The nanobody in this run covers a patch of strands and loops on a DUF3788 family protein from a Christensenellaceae bacterium. The surface mixes positively charged lysine and arginine side chains with aromatic tyrosine and tryptophan rings. All the structures and binding effects described here are predicted by computation, and none has been measured.

Target sequence: MEKQLTDSAIYPDSSVIKQALGRHYEWYEKFMAGVSEKGLSAEWRYYNDSKSWLCKVVQKKKTVCWLSVWDTGLMLTFYFTEKTIEGINQLNI

Starting nanobody: QVQLVESGGGLVQPGRSLRLSCAASGYTFDDDEVAWYRQAPGKQRELVASIDVVGMTSYADSVKGRFTISRDNGKNTVYLQMNSLKPEDTAVYYCNVVEEDYWGQGTQVTVSS

Residues are numbered sequentially along each chain, without an antibody numbering scheme. Every mutation is in the nanobody, mostly in or beside its three binding loops, CDR1 to CDR3. Each candidate is built from the current lead, the best design so far, and compared with it.

## Candidate 1: D52E

D52E, in CDR2, greatly improves predicted binding. The aspartate only grazes target Y47 and W66. Glutamate, one carbon longer, packs against both, hydrogen-bonds to Y47 and forms salt bridges with target R45 and K56. That reach probably outweighs the loss of binder D31's salt bridge and V54's contact with target W66. This becomes the current lead.

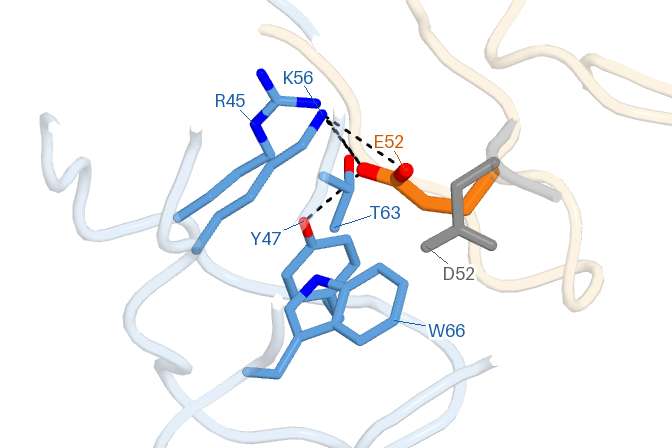
D52E, with the old side chain in gray, the new one in orange, and target R45, Y47, K56, T63 and W66 in blue. Dashes in these pictures mark polar contacts in a single prediction; the text goes by what most predictions agree on, which may be fewer bonds.

## Candidate 2: E52F and S58N

With E52F and S58N, both in CDR2, the candidate scores far below the current lead. No reliable complex emerges. Phenylalanine cannot make glutamate's salt bridges, and asparagine may disturb serine's hydrogen bond to the backbone of target Y46. Either could be responsible.

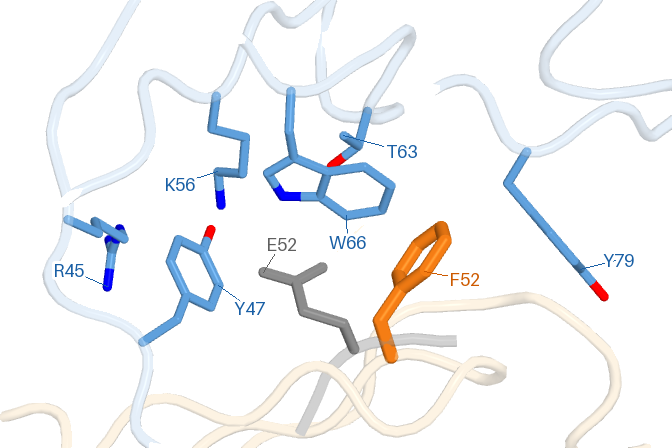
E52F among target R45, Y47, K56, W66 and Y79.

## Candidate 3: D31E and D101N

Pairing D31E in CDR1 with D101N in CDR3 leaves predicted binding essentially unchanged. Position 31 loosens its packing against target T81 and K83, and position 101 loses its salt bridge to target K61. Neither contact seems essential, and the current lead stays.

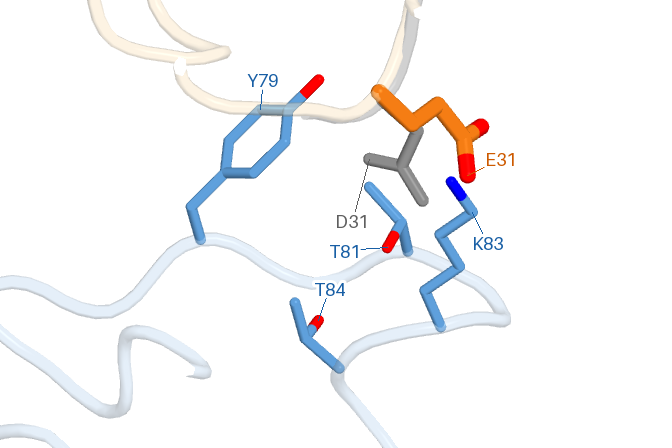
D31E near target Y79, T81, K83 and T84.

## Candidate 4: V98D

V98D, in CDR3, reduces predicted binding. Valine only brushes target K61, and aspartate sits near both K56 and K61 without pairing with either. The contacts offer little explanation, though an unpaired charge may be costly here.

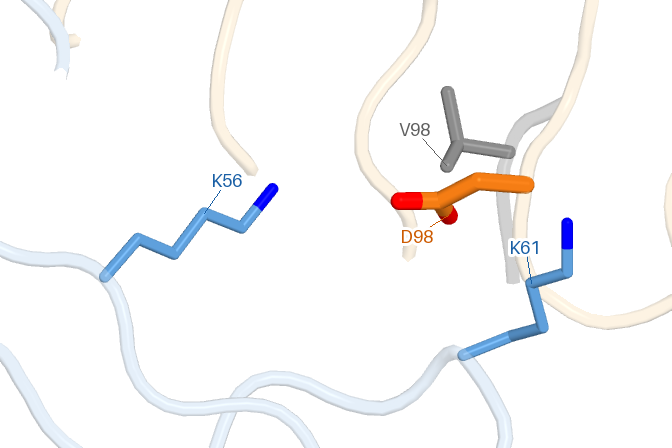
V98D near target K56 and K61.

## Candidate 5: D101P

The CDR3 mutation D101P scores below the current lead. The salt bridge to target K61 disappears, but candidate 3 tolerated that loss. Proline's rigid backbone may instead reshape the loop: binder E99 shifts its contact from target K62 to K61, and binder Y27 loses a hydrogen bond to target K83.

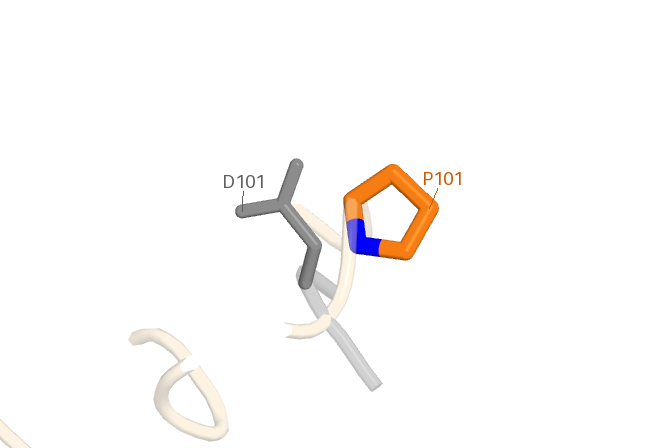
D101P, with the old binder laid onto the new pose and no target residue close enough to draw.

## Candidate 6: M56V

After M56V in CDR2, predicted binding is sharply reduced. Methionine lies against target Y47, L54 and W66, whereas the valine variant has no dependable docked position. A short, branched side chain probably cannot span this hydrophobic patch.

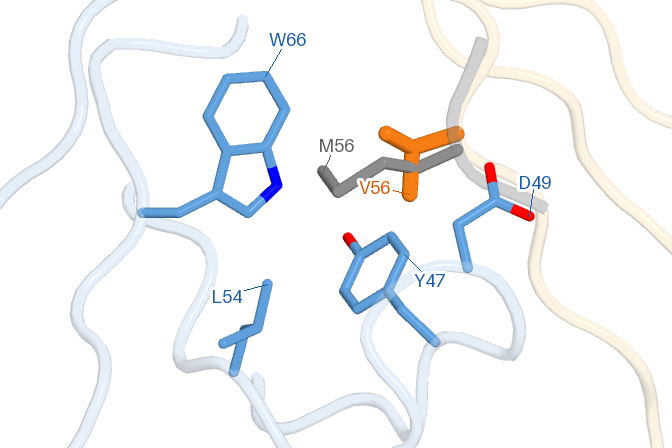
M56V beside target Y47, D49, L54 and W66.

## Candidate 7: Y59S

Y59S, at the end of CDR2, improves predicted binding. Tyrosine rests against target N48, while serine hydrogen-bonds to it. Binder T57 also trades a hydrogen bond to target D49 for one to N48. A small polar group seems to suit this polar loop, and the candidate becomes the current lead.

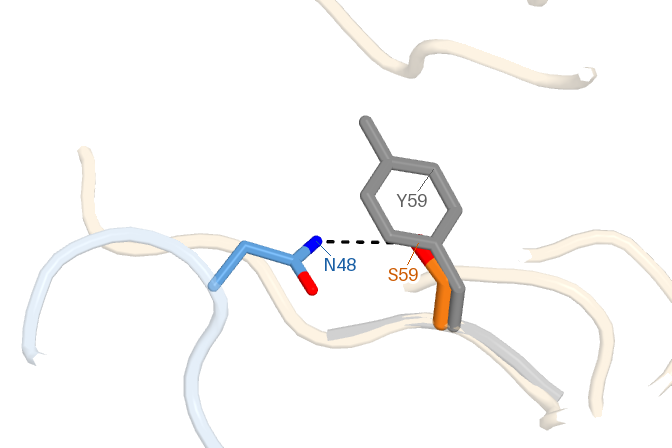
Y59S next to target N48.

## Candidate 8: V53F

Predicted binding is about the same with V53F in CDR2. Phenylalanine packs against target Y79, which valine hardly reaches, while binder D101 loses its salt bridge. The extra packing brings no net gain, so the mutation is not kept.

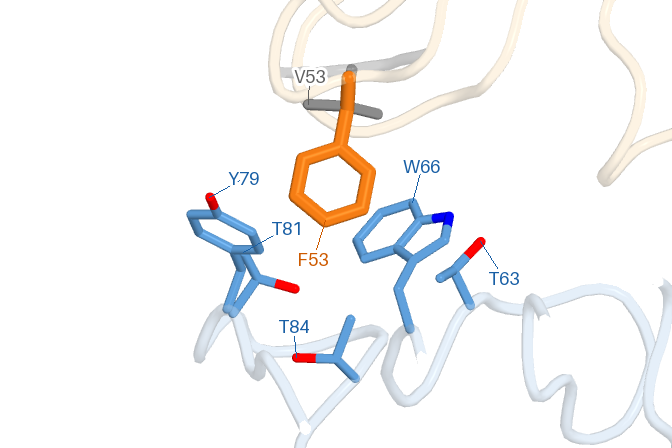
V53F with target T63, W66, Y79, T81 and T84.

## Candidate 9: T57L and S58V

Together, T57L and S58V in CDR2 score far below the current lead. The model cannot place this binder with confidence. The original pair hydrogen-bonds to target Y46, N48 and D49, partly through backbone atoms. Removing both hydroxyls may undo that network, though the two effects cannot be separated.

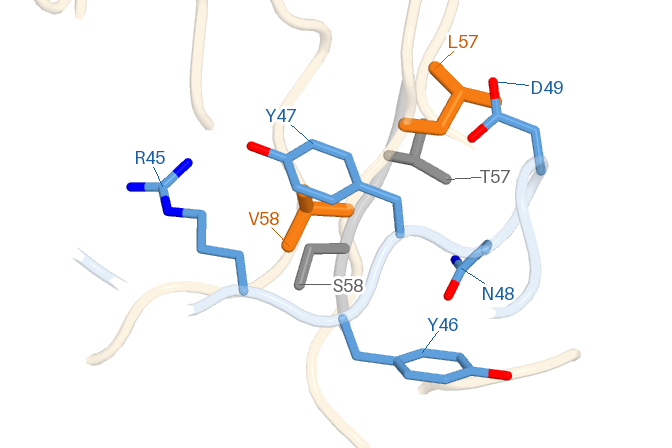
T57L and S58V along target R45, Y46, Y47, N48 and D49.

## Candidate 10: E33K and V98W

Combining E33K in CDR1 with V98W in CDR3 greatly reduces predicted binding. No convincing complex forms in the model. Binder E33 pairs with target R45 and K56, which would be expected to repel lysine. The bulky tryptophan, replacing a valine with little target contact, could also contribute.

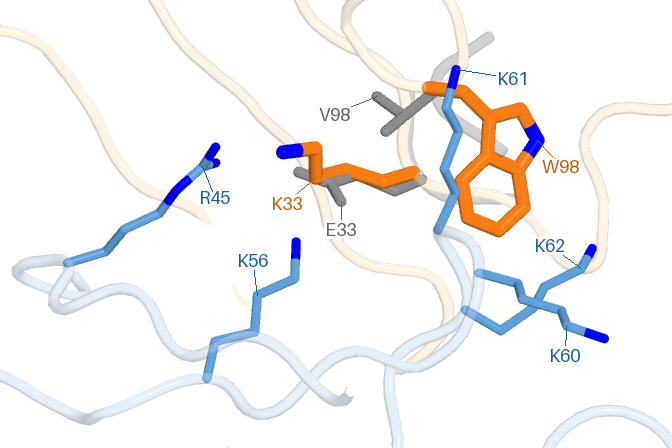
E33K and V98W near target R45, K56, K60, K61 and K62.

## Candidate 11: E33Q and M56I

E33Q in CDR1 and M56I in CDR2 put this candidate far below the current lead. Its binding position is uncertain. Glutamine removes the charge that pairs with target R45 and K56, while isoleucine branches near the backbone, like the valine in candidate 6. Either change could account for the drop.

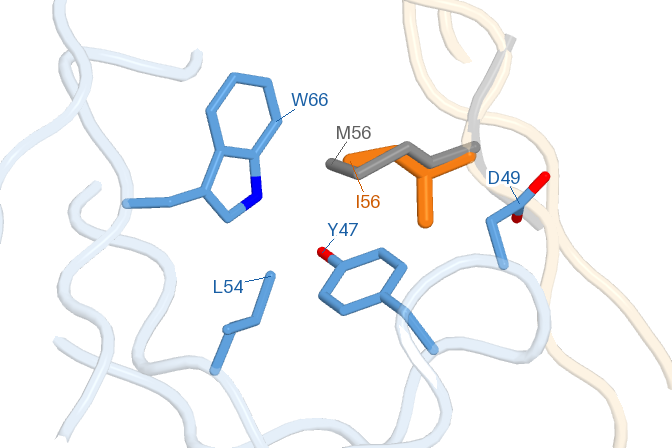
M56I beside target Y47, D49, L54 and W66, with the variant laid onto the earlier design's pose.

## Candidate 12: D101N

On its own, D101N in CDR3 leaves predicted binding roughly unchanged. The neutral amide gives up the salt bridge and only skims target K61. As in candidate 3, this charge pair appears dispensable. The current lead remains.

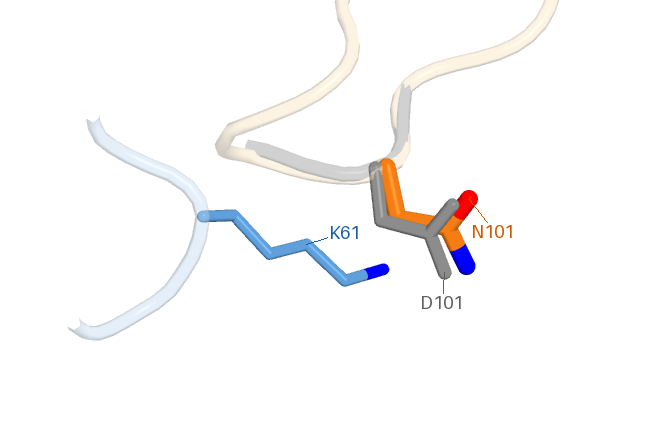
D101N near target K61.

## Candidate 13: E52A

Predicted binding is much reduced by E52A in CDR2. Alanine loses both salt bridges and the hydrogen bond to target Y47, keeping just a faint contact with target W66. This single mutation supports a central role for the glutamate.

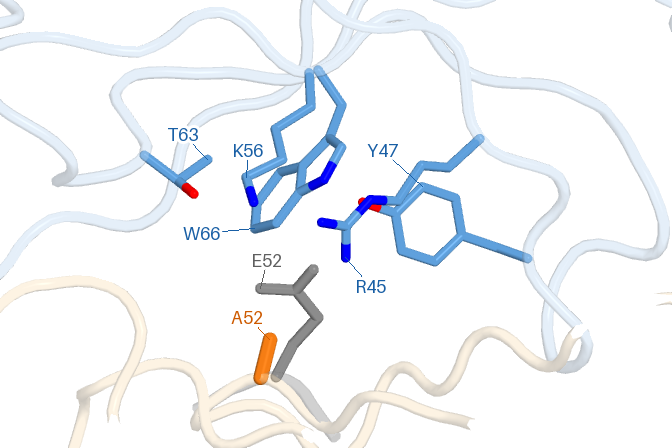
E52A with target R45, Y47, K56, T63 and W66.

## Candidate 14: D31Y and E52Y

The candidate carrying D31Y in CDR1 and E52Y in CDR2 scores below the current lead. Binder Y31 gains a contact with target T81, and binder Y52 packs against target T63, W66 and Y79. The new packing apparently does not repay the lost salt bridges to target R45 and K56.

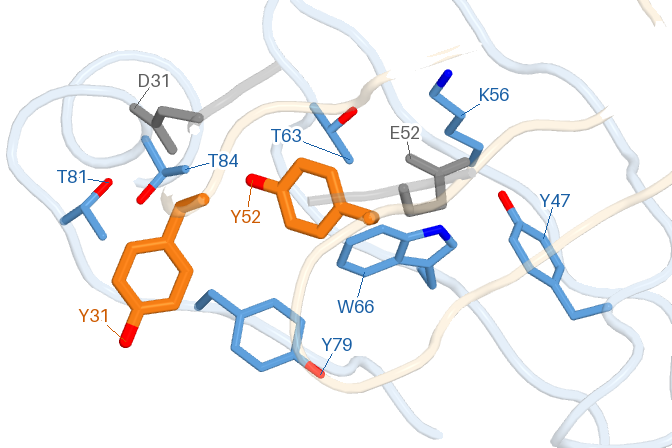
D31Y and E52Y among target Y47, K56, T63, W66, Y79 and T81.

## Candidate 15: S50I

S50I, at the start of CDR2, makes little difference to predicted binding. Serine hydrogen-bonds to target R45, and isoleucine packs against it instead. Either contact seems adequate, and serine is retained.

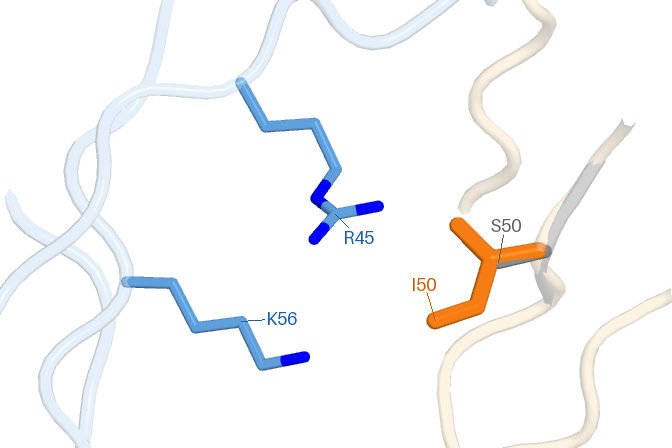
S50I near target R45 and K56, with the old binder laid onto the new pose.

## Candidate 16: D31L and V53F

With D31L in CDR1 and V53F in CDR2, predicted binding is greatly improved. Where aspartate has no stable contact, leucine packs against target T81, E82 and K83. Phenylalanine now reaches target T63, T81 and T84 as well as Y79, and binder E100 gains a salt bridge to target K83.

V53F alone changed little, so leucine may help seat the ring, although D31L is never tested alone. Both mutations enter the current lead.

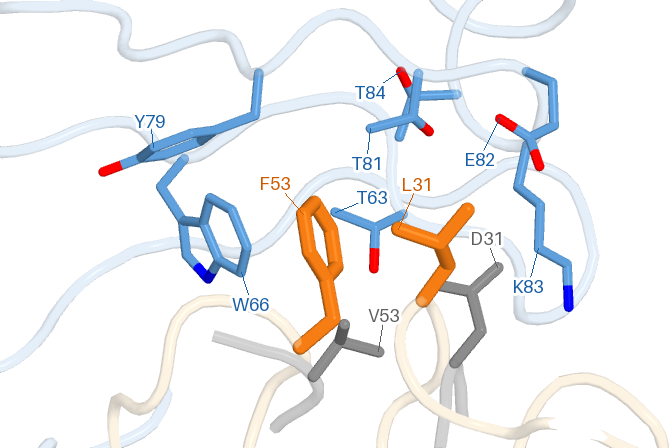
D31L and V53F with target T63, Y79, T81, E82, K83 and T84.

## Candidate 17: E52D and T57H

E52D and T57H, both in CDR2, score far below the current lead. Aspartate still pairs with target K56 but loses R45 and Y47. Histidine keeps the backbone hydrogen bonds to target N48 and D49 but loses threonine's side-chain bonds. Candidate 1 makes the shorter acid a likely cause, though histidine may add to the cost.

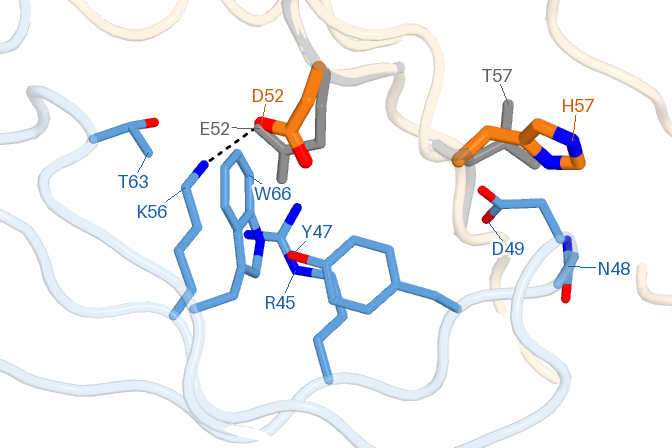
E52D and T57H beside target R45, Y47, N48, D49, K56 and W66.

## Candidate 18: S58R

In CDR2, S58R strongly reduces predicted binding. Arginine packs against target R45, Y46 and Y47, but loses serine's hydrogen bond to the Y46 backbone and brings a positive charge close to R45. Repulsion and bulk may shift the binder, as its L31 also slips off target T81 and E82.

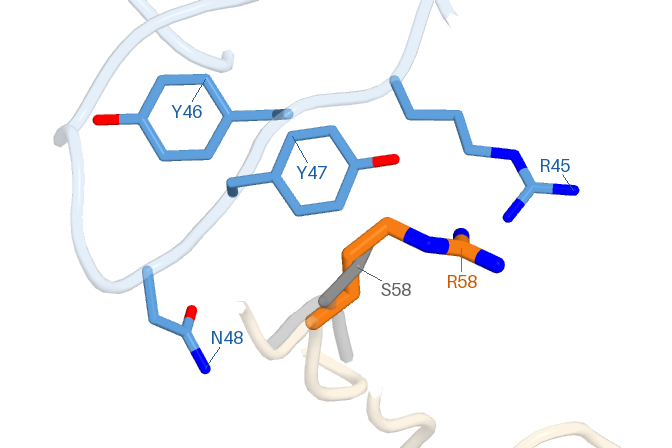
S58R next to target R45, Y46, Y47 and N48.

## Candidate 19: F53I

F53I, in CDR2, scores far below the current lead. Isoleucine keeps only target Y79 from the ring's contacts. Binder L31 also loses target E82, and binder E100 loses its salt bridge. Hydrophobicity alone seems insufficient: with leucine at 31, the broad ring matters.

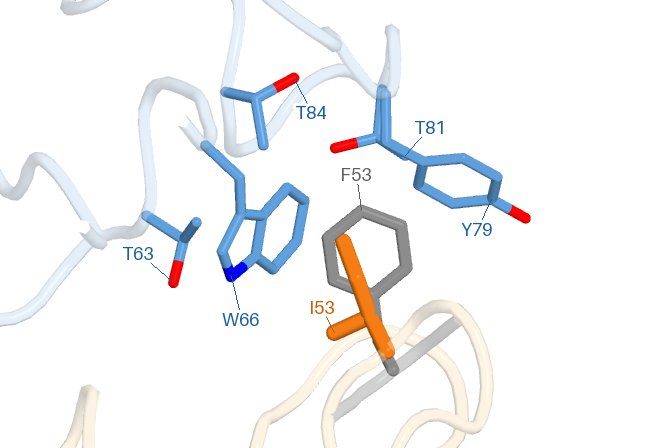
F53I with target T63, W66, Y79, T81 and T84.

## The final design

Candidate 16 is the best overall. It carries D31L, D52E, V53F and Y59S, and scores far above the starting nanobody, with a confidently predicted interface.

Final nanobody: QVQLVESGGGLVQPGRSLRLSCAASGYTFDLDEVAWYRQAPGKQRELVASIEFVGMTSSADSVKGRFTISRDNGKNTVYLQMNSLKPEDTAVYYCNVVEEDYWGQGTQVTVSS

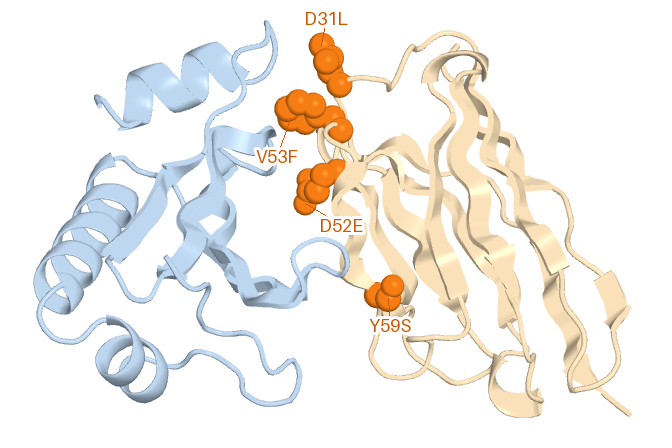
The final complex, with the target in pale blue, the binder in pale orange and the side chains that differ from the start as orange spheres.

## What this target wants

The predictions favor acidic side chains facing target R45 and K56. At binder position 52, glutamate has the length to reach both while hydrogen-bonding to target Y47. Binder E33 pairs with the same two charges and looks worth keeping, although it is only ever mutated alongside another position.

Around those charges, they favor well-fitted hydrophobic groups: flexible methionine at binder position 56 against target Y47, L54 and W66, and phenylalanine at 53 together with leucine at 31 across the surface from target Y79 to T84. Along target Y46 to D49, they prefer small hydroxyl side chains, with threonine at binder position 57 and serines at 58 and 59.

Binder position 50 tolerates isoleucine and 101 tolerates asparagine. The changes predicted to weaken binding, and so best avoided, are shortening or neutralizing E52, putting valine at 56, placing a positive charge beside target R45, replacing the ring at 53 once L31 is present, and introducing aspartate at 98 or proline at 101.